Mutating a nanobody against a bacterial SCP2 domain-containing protein

The target is a bacterial SCP2 domain-containing protein, possibly a single domain of it. The site is a mostly helical patch where exposed hydrophobic side chains sit beside polar amides.

Target sequence: MYENAKQVFEEKIATKIKTDPSKAKAIGALVVFHITGAQQGDWTLDCSKEPAILAEGGTEGAKVEVTMSEEDFVKLANGGLNPQMAFLGGKLKVKGDMGLAIKLGQILT

Starting nanobody: QVQLQESGGGLVQAGGSLRLSCAASGSTSRIKVMGWYRQAPGKQRELVAVIEDGKPAYADSVKGRFTISRDNAKNTVYLQMDSLRPEDTAVYYCNALLRNRGYDQYWGQGTQVTVSS

Computed backbone of the complex, before any changes:
């Protein structure tokens, strides 16, 4: 089980985009994650590249921006929270292209 | 693979009701979450309601007016839509998430709901 957002990004998400690149290719756009909490920050997933590029740090011009607390993000990655319930409950906030955000759920889980 | 087929859409006057159905077929035993999205003309598709393990959740815009339910024996999810408003006009899409190594997502073809004033 993942313990923090950095592990989720560098292990779960990085592995998913490497082993199943079709999900990232379907997004085809720049995504920014805003992970909230005292010690967490932004992450960029650039699905416009093949292979997709994951980097710590934010950027401008993302088609989708996702905001979650680290606690909820880790729960999502560990299977304790589904992305649709998180969205409806306000724990997962989306700014930008909702069609791409829907596809992004397949990478996060 | 899972196939989803919506039904029950139509034309209804404001204040009226409709019940949408979505029947799932194929490899349905792994379906963990079922739900409904909608897309109005010129707008992005939005999540309306979901149900997981008998627990529903709703978008704020439909709380108190829409009720989602699931009949596991029939592999069918329902959306009861009451007190309909013109702004509920949209194509409604059924969605299913399957429990695999990560959730696989499946969509129906959509059913039109039109609410006239």
């Amino acid at each position: 089980m993942y313990e923090n957002a950095k592990q989720v990004f560098e292990e779960k998400i990085a592995t998913k985009i490497k082993t199943d690149p079709s999900k990232a290719k379907a997004i085809g756009a720049l995504v920014v994650f805003h992970i909230t909490g005292a010690q967490q920050g932004d992450w960029t997933l650039d699905c416009s590249k093949e292979p997709a590029i994951l980097a710590e740090g934010g950027t401008e011009g993302a088609k989708v921006e996702v905001t979650m607390s680290e606690e909820d993000f880790v729960k999502l990655a560990n299977g304790g929270l589904n992305p649709q319930m998180a969205f409806l409950g306000g724990k997962l906030k989306v700014k930008g292209d909702m069609g791409l955000a829907i596809k992004l759920g397949q990478i996060l889980t | 693979q899972v196939q989803l087929q919506e039904s029950g859409g139509g034309l209804v006057q404001a204040g009226g009701s409709l019940r949408l159905s979505c029947a799932a077929s194929g490899s349905t035993s792994r379906i963990k979450v079922m739900g409904w999205y909608r897309q109005a003309p010129g707008k992005q598709r939005e999540l309306v309601a979901v149900i997981e393990d008998g627990k529903p959740a709703y978008a704020d815009s439909v709380k108190g007016r829409f009720t989602i339910s699931r009949d596991n024996a029939k592999n069918t999810v329902y959306l009861q839509m009451d007190s309909l408003r013109p702004e509920d006009t949209a194509v409604y899409y059924c969605n299913a998430l399957l429990r695999n190594r990560g959730y696989d997502q499946y969509w129906g073809q959509g059913t039109q709901v039109t609410v006239s004033s």

All structures and outcomes here are computed predictions, with nothing measured in a lab. Numbering is sequential along each chain, without an antibody scheme.

Initially, the binder's Tyr37 and Asn95 hydrogen bond to target Gln84, and its Glu52 to target Asn82. Binder Leu47, Val50 and Ala57 together cover target Met85 and Leu88. Each trial mutates the best design so far, the template, and is compared with it.

Trial 1 changes valine 33 to threonine in CDR1 and is predicted to bind better. Valine only grazes target Asn82 and Gln84, whereas the similarly sized threonine hydrogen bonds to Asn82. Giving that amide a polar partner without adding bulk probably explains the gain. This becomes the template.

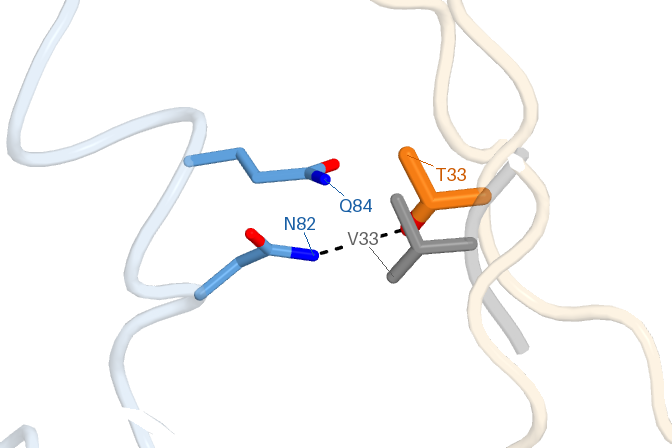
Valine 33 to threonine near target Asn82 and Gln84, with the old side chain gray, the new orange and the target blue. Dashes in these pictures mark polar contacts in a single prediction; a bond that most other predictions lack is treated as absent in the text.

Trial 2, valine 50 to arginine and tyrosine 58 to valine in CDR2, is predicted to bind far worse. Val50 rests against target Gln84, Met85 and Leu88, while Tyr58 skims Leu88. The variant cannot be placed reliably, but a long, charged arginine plausibly suits this largely greasy spot poorly.

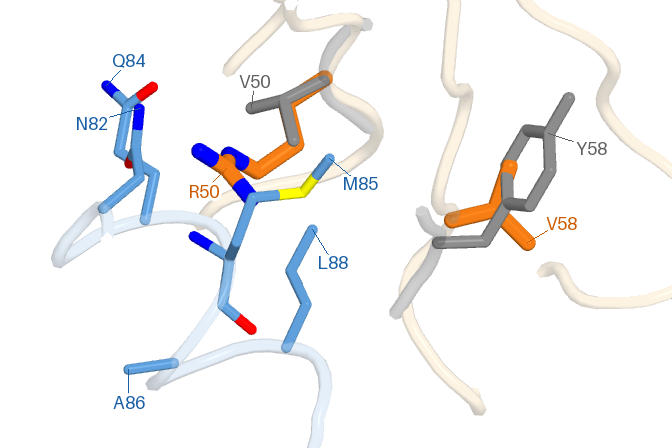
Arg50 and Val58 overlaid on the template's pose, near target Gln84, Met85 and Leu88.

Trial 3, threonine 28 to serine in CDR1, leaves predicted binding about the same. Neither residue keeps in contact with the target, and the template stays.

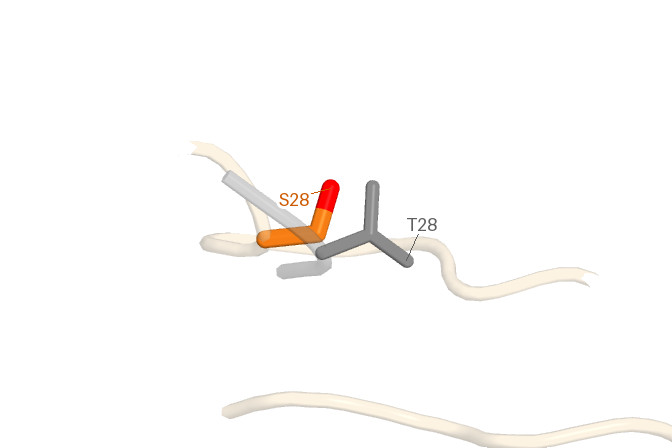
Threonine 28 to serine, with no target residue nearby.

Trial 4 combines threonine 33 to valine with asparagine 95 to isoleucine and arginine 99 to isoleucine in CDR3. It is predicted to bind far worse, and no dependable pose emerges. Arg99 hardly reaches target Gly79, so the likelier cost is removing the polar groups through which Thr33 and Asn95 bond to target Asn82 and Gln84.

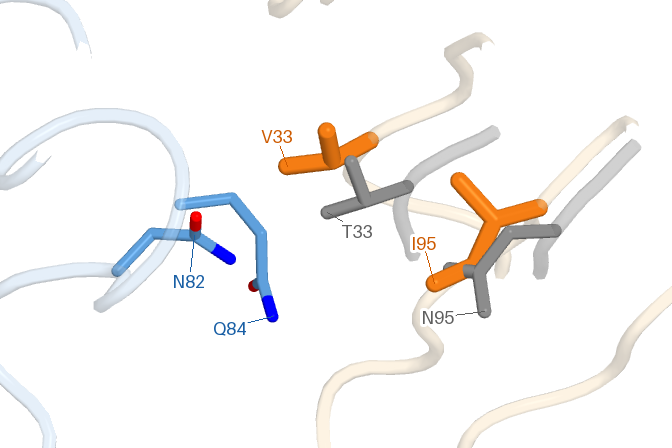
The Val33 and Ile95 mutations beside target Asn82 and Gln84.

With lysine 55 to tyrosine in CDR2, plus leucine 97 to asparagine and aspartate 104 to proline in CDR3, trial 5 is predicted to bind better. Asn97 hydrogen bonds to target Gln84 where leucine only leaned on it, although binder Asn95 loses its own bond there. Pro104 settles against target Gln84 and Ile102, where aspartate had no lasting contact. Tyr55, like lysine, just brushes target Met85. The contacts point to the CDR3 pair, but no mutation is isolated, and all three enter the template.

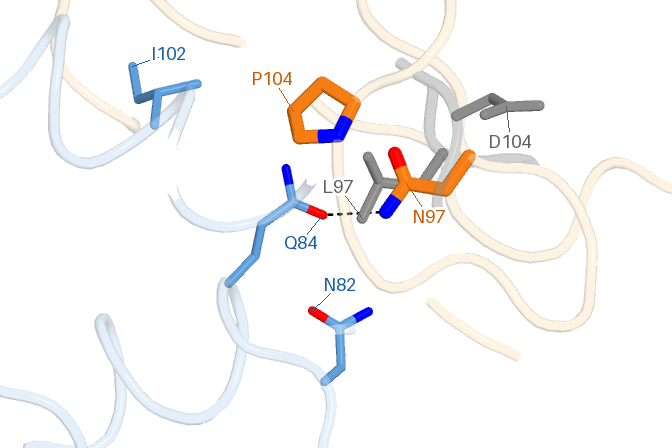
The Asn97 and Pro104 mutations with target Asn82, Gln84 and Ile102.

Trial 6 takes threonine 33 to asparagine and valine 50 to leucine, and is predicted to bind far worse. Asn33 misses threonine's hydrogen bond to target Asn82, while Leu50 still meets target Gln84 and Met85. Either replacement may be too large for its space.

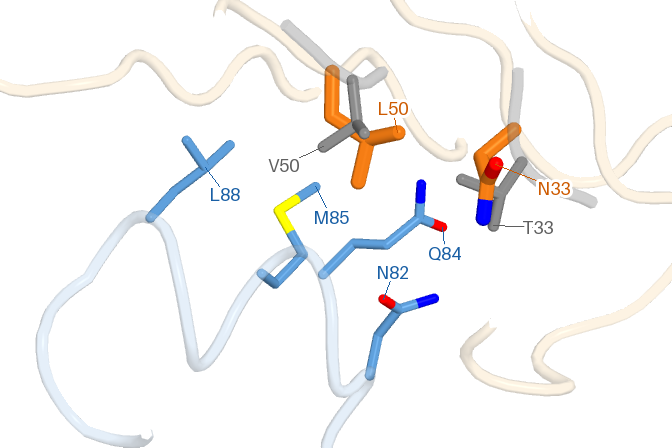
The Leu50 and Asn33 mutations with target Asn82, Gln84 and Met85.

In trial 7, tyrosine 58 to phenylalanine and asparagine 97 to isoleucine give a design predicted to bind far worse. Its pose is uncertain, but isoleucine cannot make Asn97's side-chain hydrogen bond to target Gln84. That seems costlier than altering Tyr58's faint contact with target Leu88.

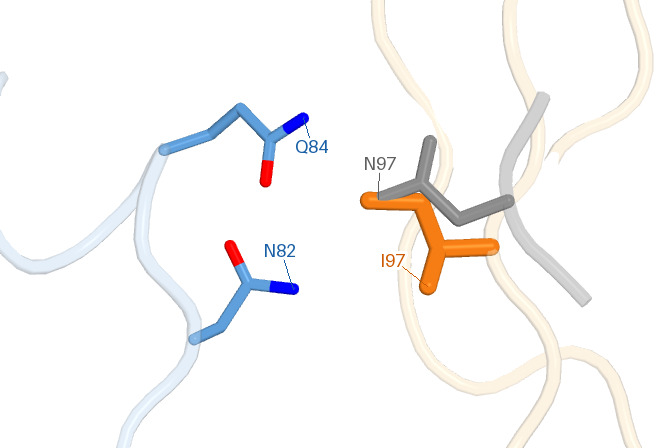
Asparagine 97 to isoleucine near target Asn82 and Gln84.

Trial 8 pairs threonine 28 to serine with arginine 101 to glycine in CDR3 and is predicted to bind better. Neither position holds the target before or after. Elsewhere, binder Asn95 regains its bond to target Gln84, binder Arg45 meets target Ile102, and binder Tyr103 shifts from target Gly105 and Gln106 toward Asn82. Since Ser28 alone made little difference earlier, glycine may be letting CDR3 settle differently. Both mutations join the template.

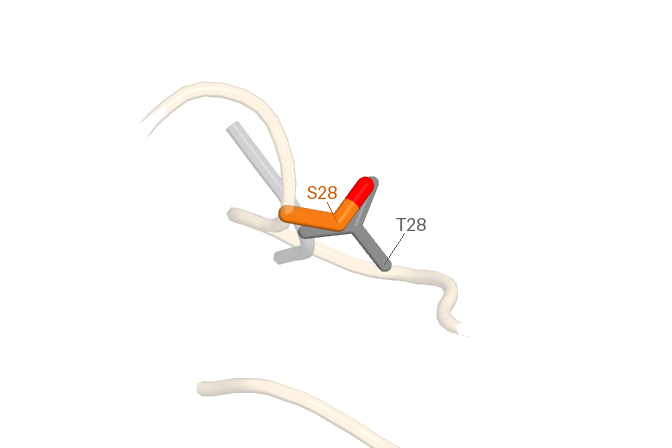
Threonine 28 to serine, with no target residue close enough to draw.

Trial 9 makes tyrosine 58 to tryptophan, asparagine 97 to serine and proline 104 to tyrosine, a set predicted to bind far worse. The shorter Ser97 loses the bond to target Gln84. Tyr104 gives up proline's contact with target Ile102 and its backbone hydrogen bond to target Gln106. Trp58 stays peripheral, so the CDR3 losses look more important.

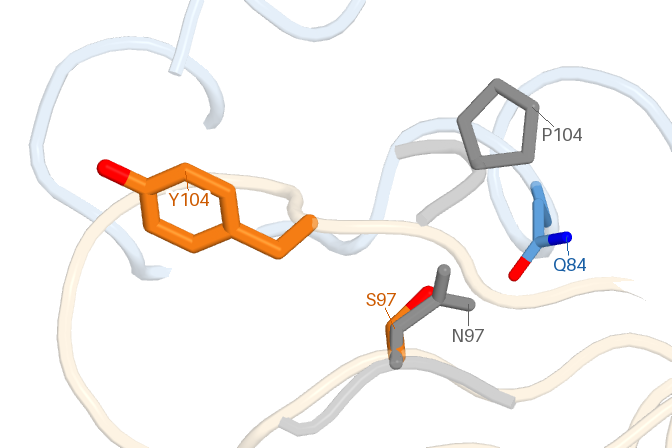
The Tyr104 and Ser97 mutations with target Gln84, the template overlaid on the new pose.

Glutamate 52 to glutamine and tyrosine 55 to phenylalanine, both in CDR2, make trial 10, which is predicted to bind far worse. Gln52 keeps the bond to target Asn82 and Phe55 still skims target Met85, so local contacts do not explain the drop. Farther away, binder Tyr103 loses its backbone bonds to target Gln106 and Thr109.

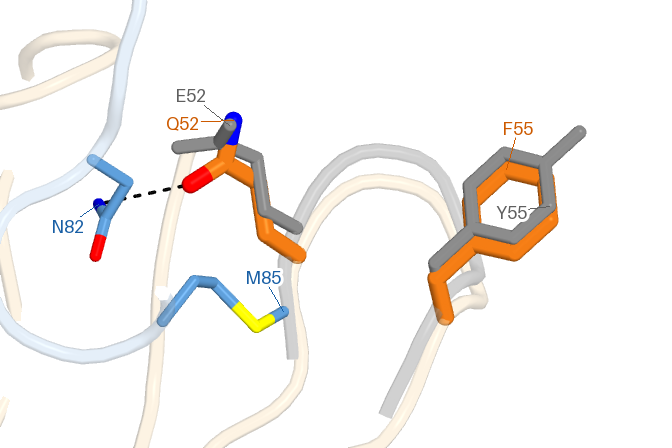
The Gln52 and Phe55 mutations beside target Asn82 and Met85.

Trial 11 changes isoleucine 51 to proline, tyrosine 58 to arginine and alanine 59 to tyrosine in CDR2. The variant is predicted to bind far worse and has no trustworthy pose. The original residues only fringe target Met85 and Leu88, so the damage may be indirect, perhaps from proline distorting the strand that carries binder Val50 and Glu52.

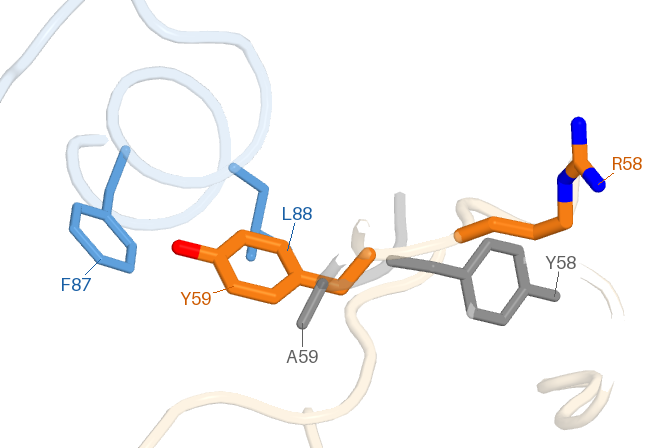
Tyr59 and Arg58 overlaid on the template's pose, near target Phe87 and Leu88.

Trial 12, tyrosine 58 to threonine with tyrosine 103 to phenylalanine, is predicted to bind far worse. In CDR3, Tyr103 lies against target Asn82, Pro83 and Thr109, while its backbone bonds to target Gln106 and Thr109. Phe103 keeps Pro83 but moves to target Ile102 and Gly105 without those bonds. Position 58 remains marginal, suggesting that Tyr103's hydroxyl helps position the loop.

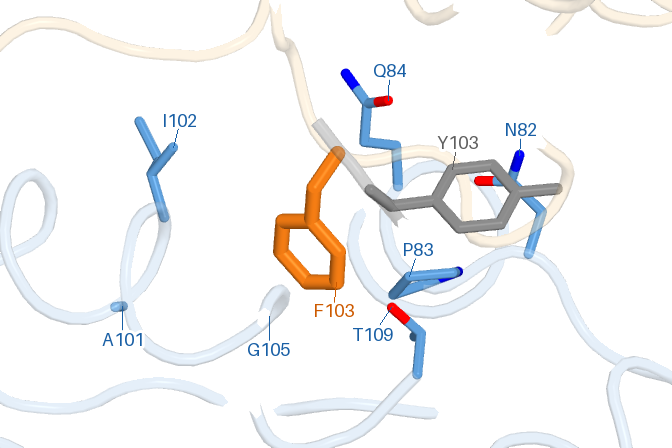
Tyrosine 103 to phenylalanine among target Asn82, Pro83, Ile102, Gly105 and Thr109.

After asparagine 97 to leucine and tyrosine 103 to leucine, the trial 13 design is predicted to bind far worse. Leu97 touches target Gln84 without a hydrogen bond, and Leu103 retains only a glancing contact with target Gln106. Binder Pro104 also lets go of target Ile102 and Gln106, so CDR3 appears to loosen broadly.

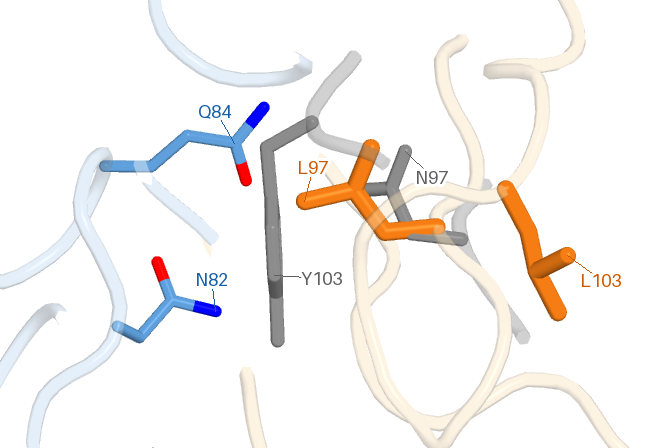
The Leu103 and Leu97 mutations with target Asn82 and Gln84, the template overlaid on the new pose.

Trial 14, glycine 102 to threonine in CDR3, is predicted to bind worse. Glycine grazes target Thr109, and threonine adds only faint contacts with target Lys16 and Gln106. These explain little, though a branched residue may restrict a backbone shape that glycine allows.

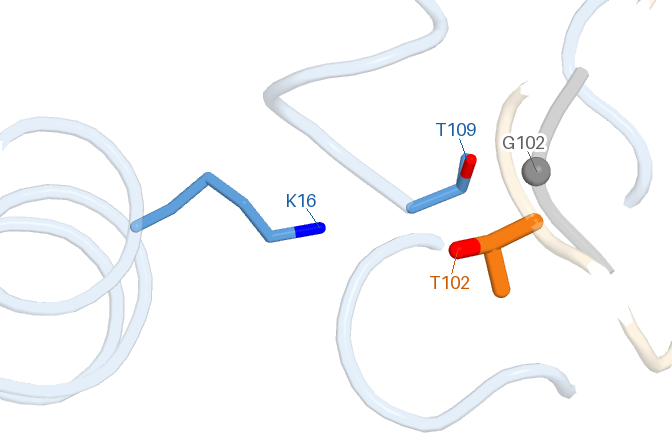
Glycine 102 to threonine near target Lys16 and Thr109.

Trial 15 brings glutamate 52 to leucine and tyrosine 55 to asparagine, and is predicted to bind worse. Leu52 rests on target Asn82 and Met85 but cannot keep glutamate's hydrogen bond, while position 55 stays at the edge of Met85. The added hydrophobic contact apparently fails to offset the losses, which include binder Tyr103's backbone bond to target Gln106.

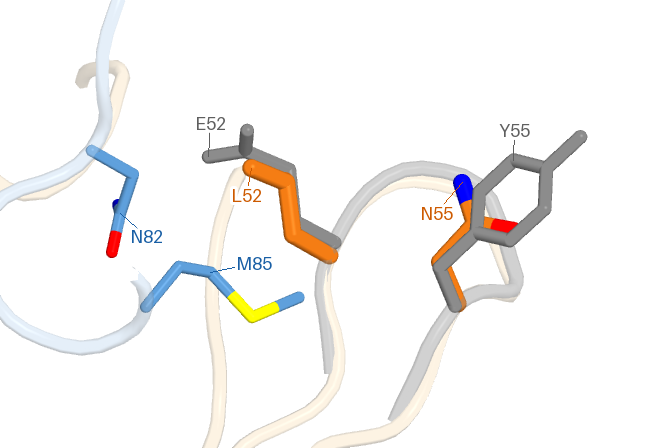
The Leu52 and Asn55 mutations beside target Asn82 and Met85.

In trial 16, alanine 57 to arginine in CDR2 and proline 104 to valine yield a variant predicted to bind far worse. Arg57 keeps alanine's contacts, reaches target Gly89 and bonds to the backbone of target Met85. However, Val104 disengages from the target and binder Glu52 loses target Asn82. New contacts at one position can come with losses elsewhere.

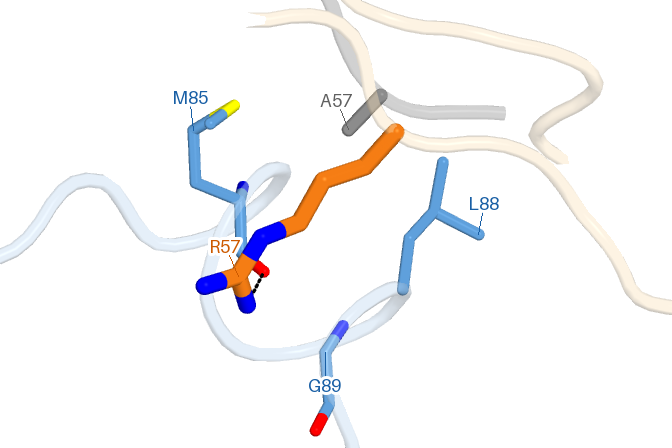
Alanine 57 to arginine with target Met85, Leu88 and Gly89.

Trial 17 changes only tyrosine 103 to methionine and is predicted to bind far worse. Like phenylalanine, methionine sits against target Pro83, Ile102 and Gly105, without the backbone bonds to target Gln106 and Thr109. Binder Asn95 also loses its bond to target Gln84. This isolates position 103 and suggests that hydrophobic bulk cannot replace the hydroxyl-bearing ring.

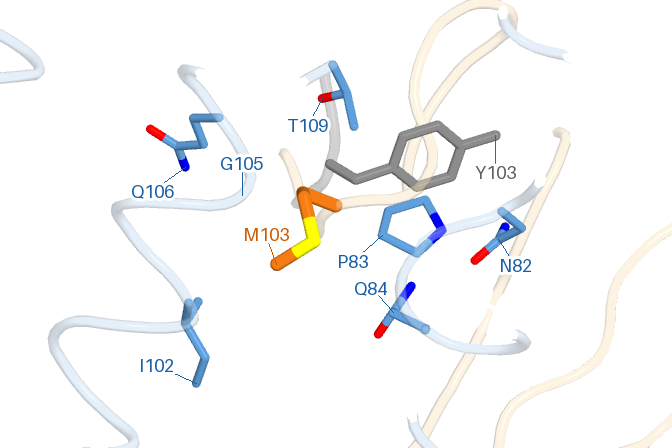
Tyrosine 103 to methionine among target Pro83, Ile102, Gly105, Gln106 and Thr109.

Trial 18 combines valine 50 to threonine, glutamate 52 to serine and alanine 57 to glycine, and is predicted to bind far worse. No reliable pose results. Together these mutations probably thin CDR2's hydrophobic cover over target Met85 and Leu88 and shorten its reach to target Asn82.

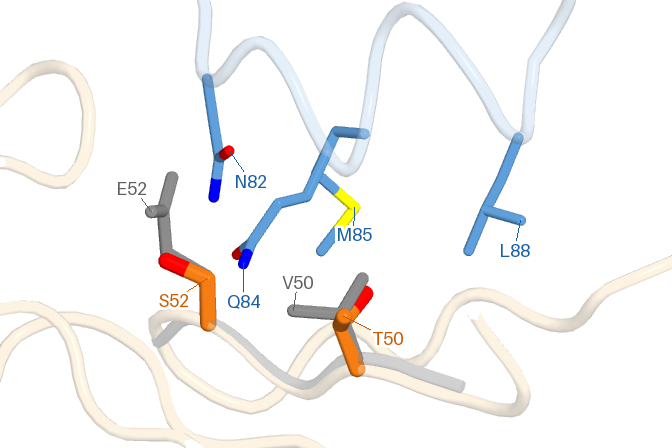
Thr50 and Ser52 overlaid on the template's pose, near target Asn82, Gln84, Met85 and Leu88.

With glutamate 52 to glutamine, tyrosine 55 to proline and proline 104 to valine, trial 19 is predicted to bind far worse. Here Gln52 loses the bond to target Asn82, Pro55 merely skims target Met85, and Val104 drops proline's hold on target Ile102 and Gln106. Either loop could be responsible.

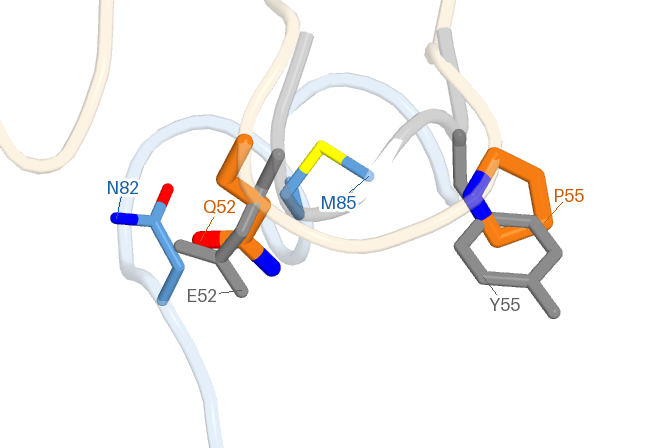
The Gln52 and Pro55 mutations beside target Asn82 and Met85.

The best design is the trial 8 template, carrying Ser28, Thr33, Tyr55, Asn97, Gly101 and Pro104. It is predicted to bind far better than the start, with a confidently modelled interface.

Final sequence: QVQLQESGGGLVQAGGSLRLSCAASGSSSRIKTMGWYRQAPGKQRELVAVIEDGYPAYADSVKGRFTISRDNAKNTVYLQMDSLRPEDTAVYYCNANLRNGGYPQYWGQGTQVTVSS

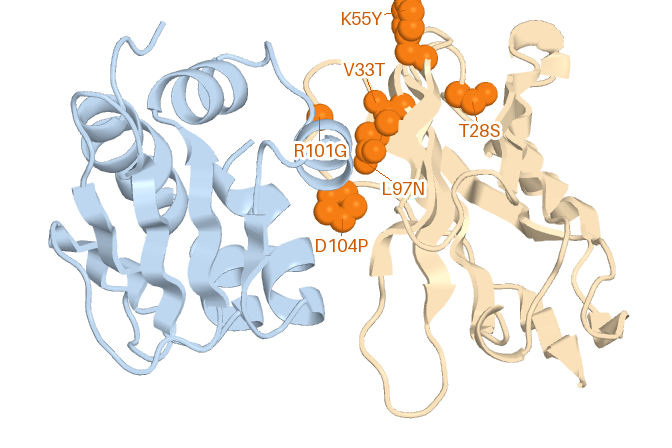
The final complex, target pale blue and binder pale orange, with mutated side chains as orange spheres.

The predictions favor polar partners for the target's amides, surrounded by hydrophobic contacts. Binder Tyr37, Asn95 and Asn97 hydrogen bond to target Gln84, and binder Glu52 to target Asn82, with threonine preferred over valine at nearby position 33. Binder Leu47 and the compact Val50 and Ala57 cover target Met85 and Leu88, while framework Tyr37, Arg45 and Trp107 gather around target Ile102.

In CDR3, the predictions favor glycine at 102 and probably 101, then Tyr103 and Pro104, whose backbones engage target Gln106. They disfavor purely hydrophobic replacements for Tyr103. Less certainly, because the mutations came in groups, they also disfavor enlarging Val50, replacing Pro104, or swapping the hydrogen-bonding side chains at 52, 95 and 97 for greasy ones.